# Side-chain substitutions in a minibinder against an Arachis gag domain protein

A protein surface that mixes aromatic rings with polar groups poses a double problem: a binder must cover the rings while finding partners for the polar atoms it shields from water. The site studied here, on a retrotransposon gag domain-containing protein from Arachis, was of this kind, with phenylalanines and prolines lying among serines and lysines.

Target sequence: MAEVPRGVKNSKIVTKFVGEVGESTTEHVARYLVKIGNLANEENLKMKFFPSSLTKNAFTWFSNIRPNSITTWAQLENAFHAQFYRGELNVVVTDLVALKREDGETINDFMIRFKNARSQCYVSLPESEVVKIAIMGLEFYMRQKWLNVHIPDLAHLAERVRQVEILKK

Starting minibinder: SKLLEEYEDFFDEIVDSGLTDLEEAKRKARGYLKYLRENPNASEKDYENASNIAQNFLGISDEELERLMKEVQ

The 73-residue binder faced the site with helices 1 and 3. All structures and effects on binding described here came from computation, not experiment. Every mutation was made in the binder, and each trial was compared with the best design up to that point, the current lead.

## Trial 1: Leu19Glu and Gln55Arg

Leu19Glu with Gln55Arg appeared highly detrimental to predicted binding. Leu19 in helix 1 had rested against target Phe49, and Gln55 in helix 3 against target Pro67; the variant could not be placed reliably. Charges beside these nonpolar rings may have been costly, but neither mutation was tested alone.

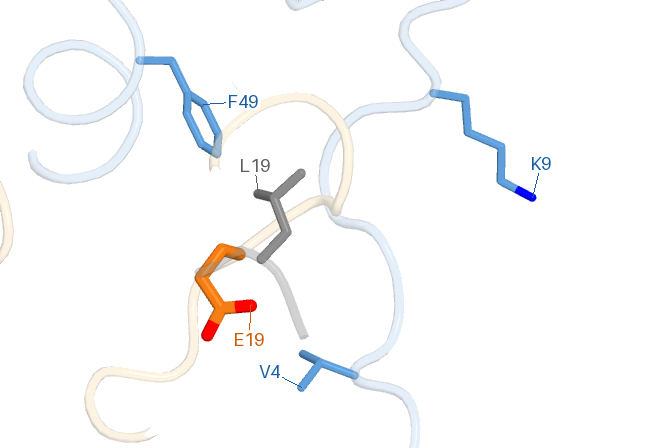
Leu19Glu near target Val4, Lys9 and Phe49, with the old side chain gray, the new one orange and target residues blue. The close-ups each come from a single predicted structure, whose polar contacts are dashed; the text goes by what most predictions agree on, which may be fewer bonds.

## Trial 2: Asp12Ser

Variant Asp12Ser behaved in the model as a severely compromised binder, with no dependable binding geometry. Asp12 in helix 1 had only grazed target Lys16 and Ser52, so direct contacts hardly explained the loss. Its negative charge near the lysine may have mattered.

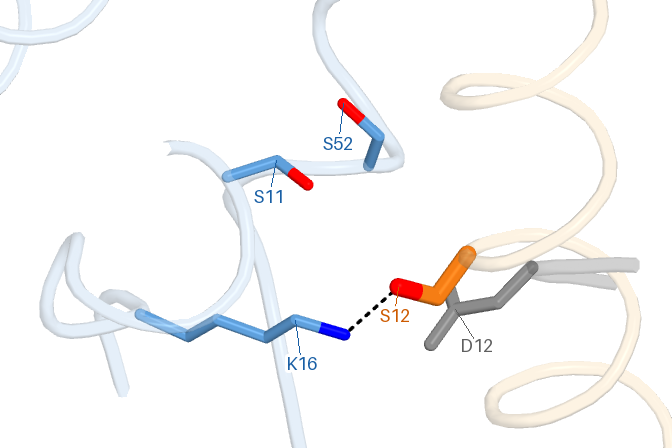
Asp12Ser with target Ser11, Lys16 and Ser52.

## Trial 3: Tyr7Leu

The next mutation, Tyr7Leu, tended to improve predicted binding and was carried forward. Tyr7 in helix 1 had made no persistent contact, whereas leucine packed against target Phe59. Binder Ile53 also gained contact with target Phe62. The smaller aliphatic side chain probably let the binder settle more closely over these rings.

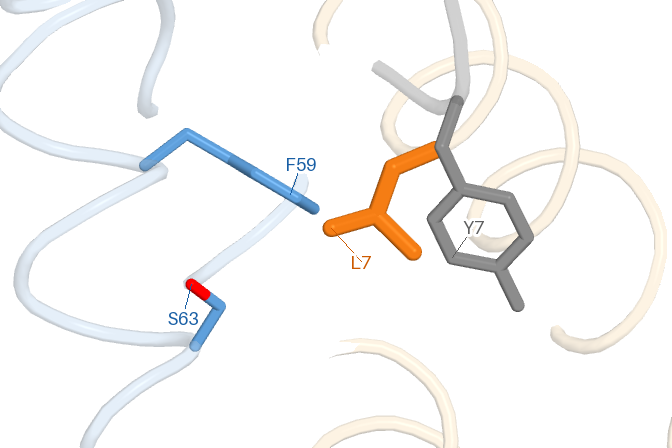
Tyr7Leu beside target Phe59 and Ser63.

## Trial 4: Phe11Asp

For this binder, Phe11Asp was predicted to hinder binding greatly. Phe11 in helix 1 had covered target Pro51, Ser52 and Phe59, and no credible complex emerged with aspartate. A short carboxylate would presumably cover little of this largely nonpolar patch and be costly to withdraw from water.

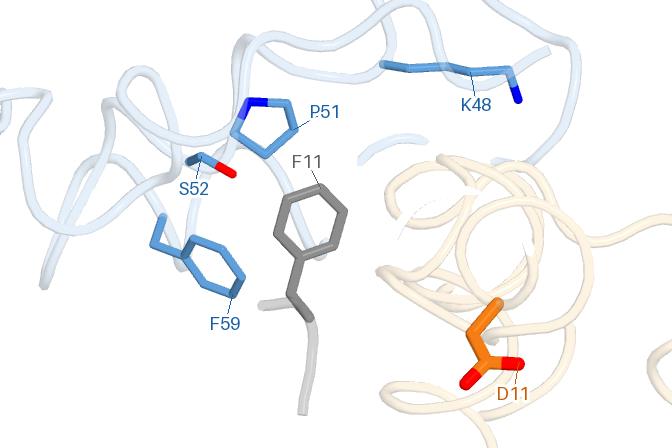
Phe11Asp, superimposed on the earlier design's pose, with target Lys48, Pro51, Ser52 and Phe59.

## Trial 5: Asn52Lys

Asn52Lys appeared strongly detrimental to modelled binding. Asn52 in helix 3 had hydrogen-bonded to the backbone of target Ser63 and lain against target Pro67; with lysine, the binder's position became uncertain. Lysine can donate hydrogen bonds, but its long, charged side chain was probably a poor replacement for a compact amide.

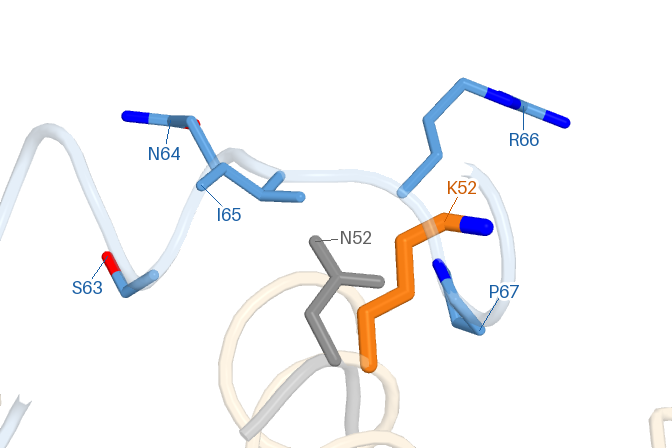
Asn52Lys, overlaid on the earlier design's pose, with target Ser63 through Pro67.

## Trial 6: Gln55Val

Variant Gln55Val was predicted to be a much weaker binder. Valine touched target Pro67 just as glutamine had, so the contacts did not account for the result. Its β-branching, which helices tolerate less well, may have contributed.

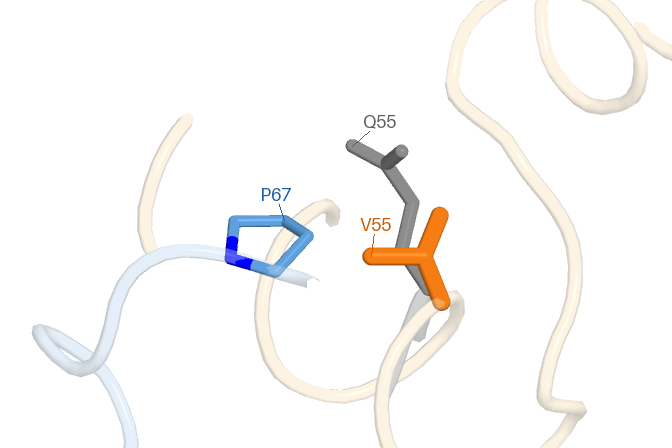
Gln55Val next to target Pro67.

## Trial 7: Leu7Phe and Val15Tyr

The pair Leu7Phe and Val15Tyr tended to worsen computed binding sharply. In helix 1, Leu7 had contacted target Phe59 and Val15 target Phe49, but the variant had no well-defined placement. The larger rings may have crowded the interface, although their separate effects were unknown.

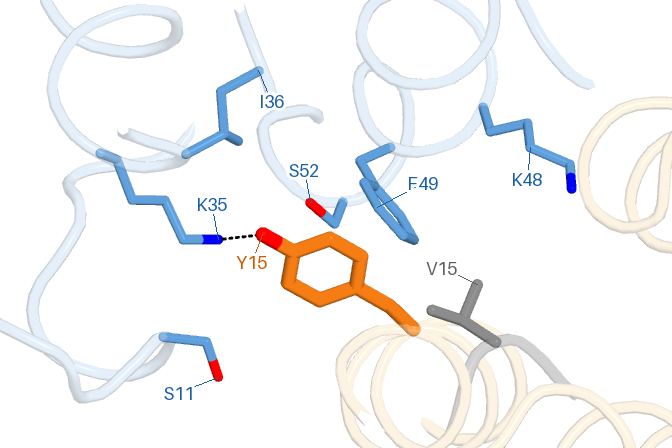
Val15Tyr among target Ser11, Lys35, Ile36, Lys48, Phe49 and Ser52.

## Trial 8: Asn49Arg and Ile53Met

Together, Asn49Arg and Ile53Met helped predicted binding, and the variant became the current lead, retaining Leu7. Both positions lay in helix 3. Arg49 kept the asparagine's packing against target Ser63 and added a hydrogen bond to target Asn64, while binder Lys45 lost its bond to that residue. Met53 preserved the isoleucine's contacts with target Phe59, Phe62 and Ser63 and also reached Pro51. Flexible methionine plausibly filled this hydrophobic surface better, and arginine offered a longer reach, but the gain could not be assigned to either.

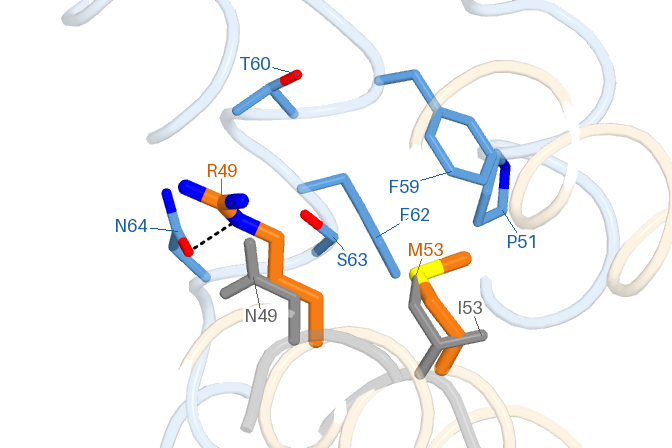
Ile53Met and Asn49Arg with target Pro51, Phe59, Thr60, Phe62, Ser63 and Asn64.

## Trial 9: Asp12Pro

Asp12Pro appeared very damaging to predicted binding and left the complex unresolved. In the current lead, Asp12 formed a salt bridge with target Lys16. Proline, like serine earlier, lacked the necessary charge, and it may also have distorted helix 1, having no backbone NH to donate.

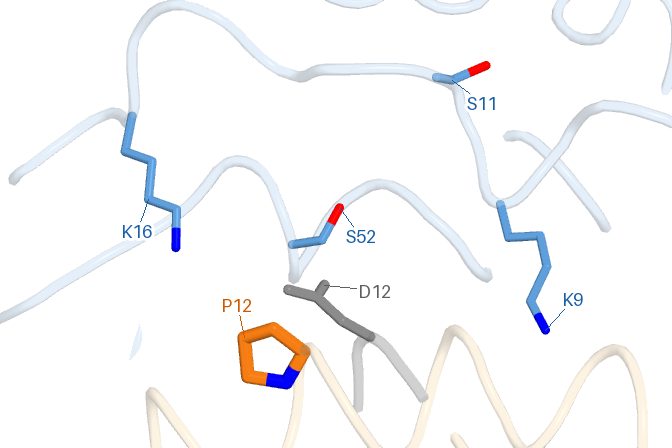
Asp12Pro near target Lys9, Ser11, Lys16 and Ser52.

## Trial 10: Glu8Asp and Val15Thr

The variant carrying Glu8Asp and Val15Thr behaved as a compromised binder in the model, though less drastically than the earlier losses. Glu8 in helix 1 had packed against target Thr55 and Phe59 and hydrogen-bonded to Thr55 and the Lys56 backbone. Asp8 kept the Thr55 bond and Phe59 contact and gained a salt bridge to target Lys16, but lost the backbone bond and the packing on Thr55. Thr15 still touched target Phe49. Either the shorter acid or the new hydroxyl beside a ring could have been responsible.

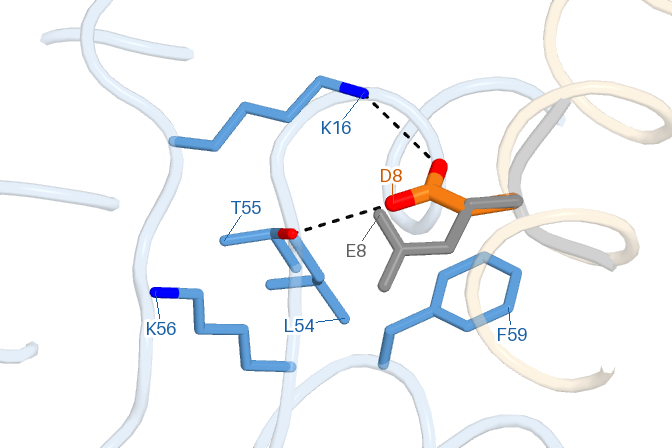
Glu8Asp with target Lys16, Leu54, Thr55, Lys56 and Phe59.

## Trial 11: Asn52Gly

Asn52Gly tended to worsen modelled binding greatly. Glycine retained neither the bond to the target Ser63 backbone nor the contact with Pro67, and binder Gln55 also lost touch with that proline. A new salt bridge between binder Glu8 and target Lys16 did not compensate. Asn52 thus seemed to help hold helix 3 against the target loop, although glycine may also have loosened the helix.

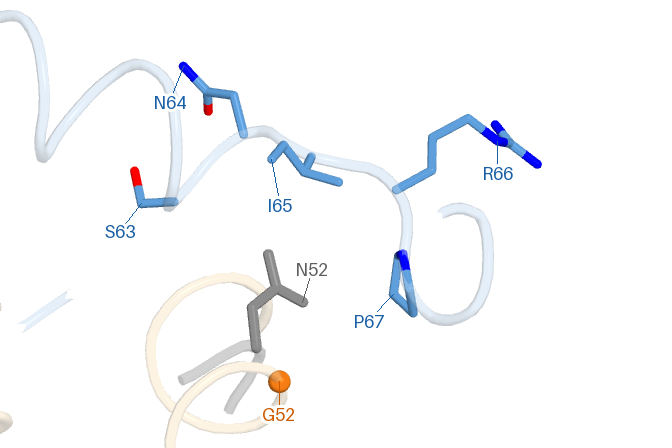
Asn52Gly beside target Ser63 through Pro67.

## Trial 12: Leu7Ile

For this binder, Leu7Ile was essentially binding-neutral in the prediction, and leucine was kept. Both isomers packed against target Phe59, suggesting that a medium-sized aliphatic group mattered more than where it branched.

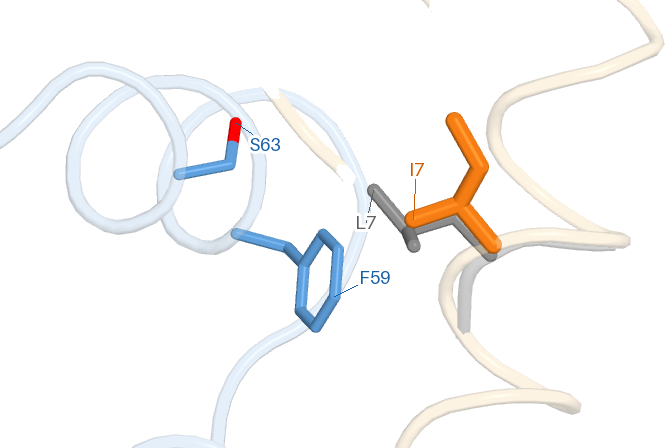
Leu7Ile with target Phe59 and Ser63.

## Trial 13: Phe11Ile and Asn52Phe

Phe11Ile with Asn52Phe appeared severely detrimental to computed binding, and no trustworthy arrangement was found. The pair removed both the ring covering target Pro51, Ser52 and Phe59 and the amide bonded to the target Ser63 backbone. Either loss might have sufficed.

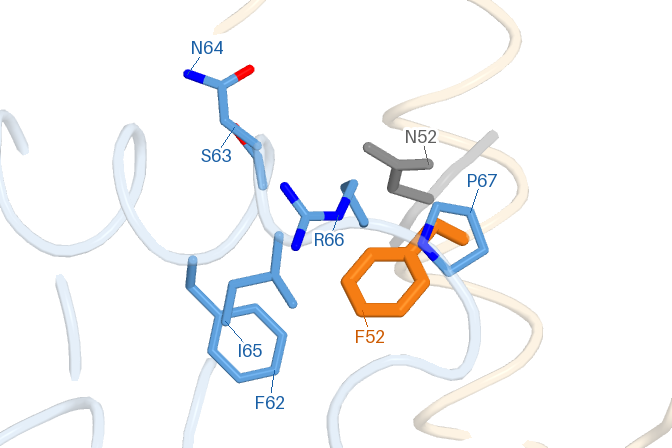
Asn52Phe with target Phe62 through Pro67.

## Trial 14: Asp12His and Leu19Met

The Asp12His and Leu19Met variant behaved as a far poorer binder in the model. His12 exchanged the salt bridge for packing against target Lys16 and Ser52 and hydrogen bonds to the backbone of Pro51 and Leu54. Met19 left target Phe49 and merely brushed Lys48. The new bonds evidently did not offset the lost charge pairing or hydrophobic contact, whose roles could not be separated.

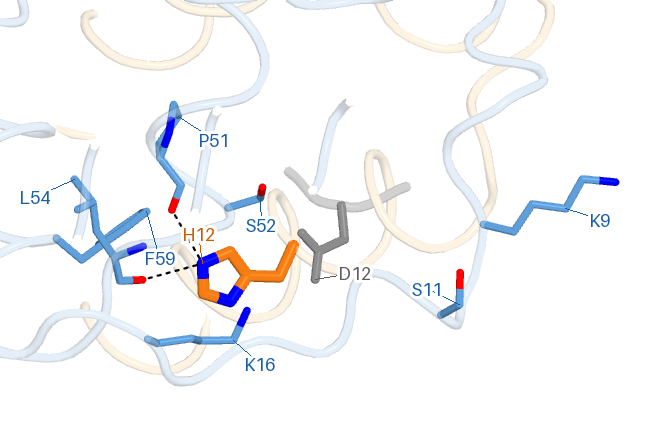
Asp12His among target Lys9, Ser11, Lys16, Pro51, Ser52, Leu54 and Phe59.

## Trial 15: Glu8Ala and Asn52Ile

The combination of Glu8Ala and Asn52Ile tended to weaken predicted binding drastically. Ala8 kept only the contact with target Phe59, and Ile52 only that with target Pro67. The binder shifted, and its Gln55 came away from Pro67. The lost hydrogen bonds, to target Thr55 and the backbone of Lys56 and Ser63, had probably helped to orient the helices.

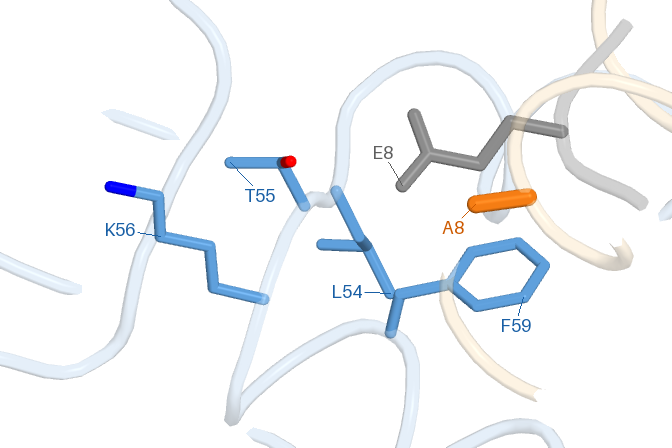
Glu8Ala near target Leu54, Thr55, Lys56 and Phe59.

## Trial 16: Asn52Tyr and Asn56Phe

Asn52Tyr with Asn56Phe greatly hindered modelled binding, leaving the binder without a convincing position. Asn56 in helix 3 had only skirted target Lys48, Phe62 and Ile65 through Pro67. Its replacement may have caused crowding, but losing the bond from Asn52 to the target Ser63 backbone could alone have explained the outcome.

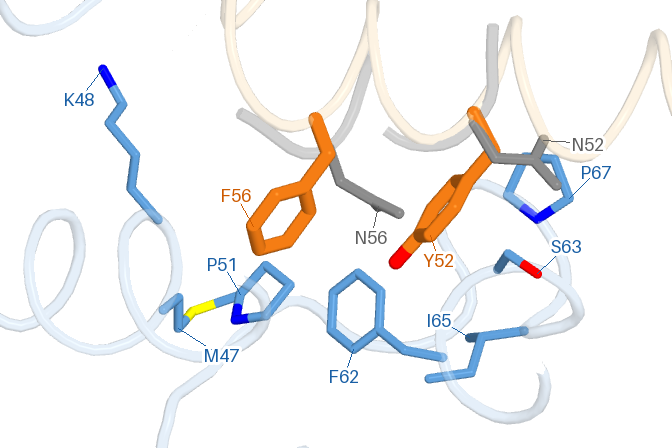
Asn56Phe and Asn52Tyr with target Met47, Lys48, Pro51, Phe62, Ser63, Ile65 and Pro67.

## Trial 17: Asn52Asp

Asn52Asp appeared highly detrimental to predicted binding. Aspartate still touched target Pro67, but the bond to the Ser63 backbone disappeared, as did binder Gln55's contact with the proline. Aspartate is nearly the same shape as asparagine but lacks its NH₂ group, so the amide had probably donated to a backbone carbonyl, which a carboxylate would repel.

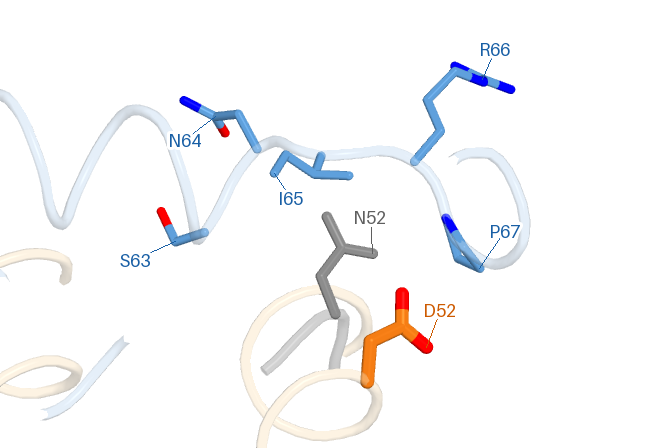
Asn52Asp beside target Ser63 through Pro67.

## The resulting design and the requirements of the site

The best design was that of trial 8, carrying Tyr7Leu, Asn49Arg and Ile53Met. Its interface was modelled with confidence, and it was predicted to bind far better than the starting design.

Final sequence: SKLLEELEDFFDEIVDSGLTDLEEAKRKARGYLKYLRENPNASEKDYERASNMAQNFLGISDEELERLMKEVQ

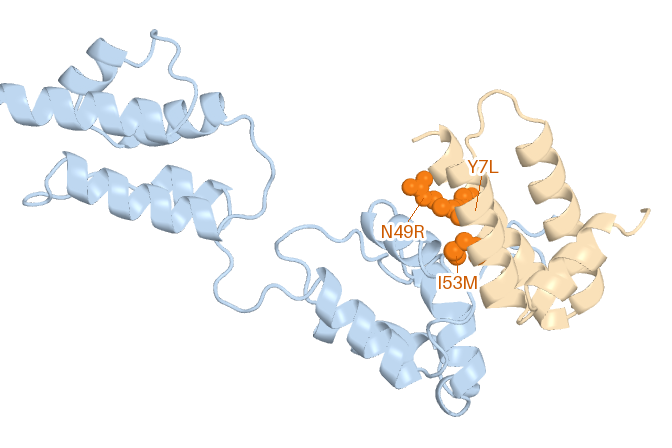
The final complex, with the target pale blue, the binder pale orange and side chains that differ from the start shown as orange spheres.

The predictions favored close hydrophobic coverage of the target's rings. Around target Phe59 and Pro51, this meant phenylalanine at binder position 11, leucine or isoleucine at 7, and methionine at 53, the last tested only alongside Arg49, which bonded to target Asn64. Binder Leu4 also lay against Phe59, while Val15, Leu19 and Phe57 covered target Phe49.

Around this core, the predictions favored specific polar partners: binder Glu8 for target Thr55 and the Lys56 backbone, Asp12 for target Lys16, and, on the most extensive evidence, Asn52 for the target Ser63 backbone, with Gln55 beside target Pro67. They disfavored a charge at position 11, loss of the acid at 12, valine at 55 and every replacement tried at 52. Added aromatic bulk at 7, 15 and 56 and a shortened side chain at 8 also fared poorly, though only in paired mutations.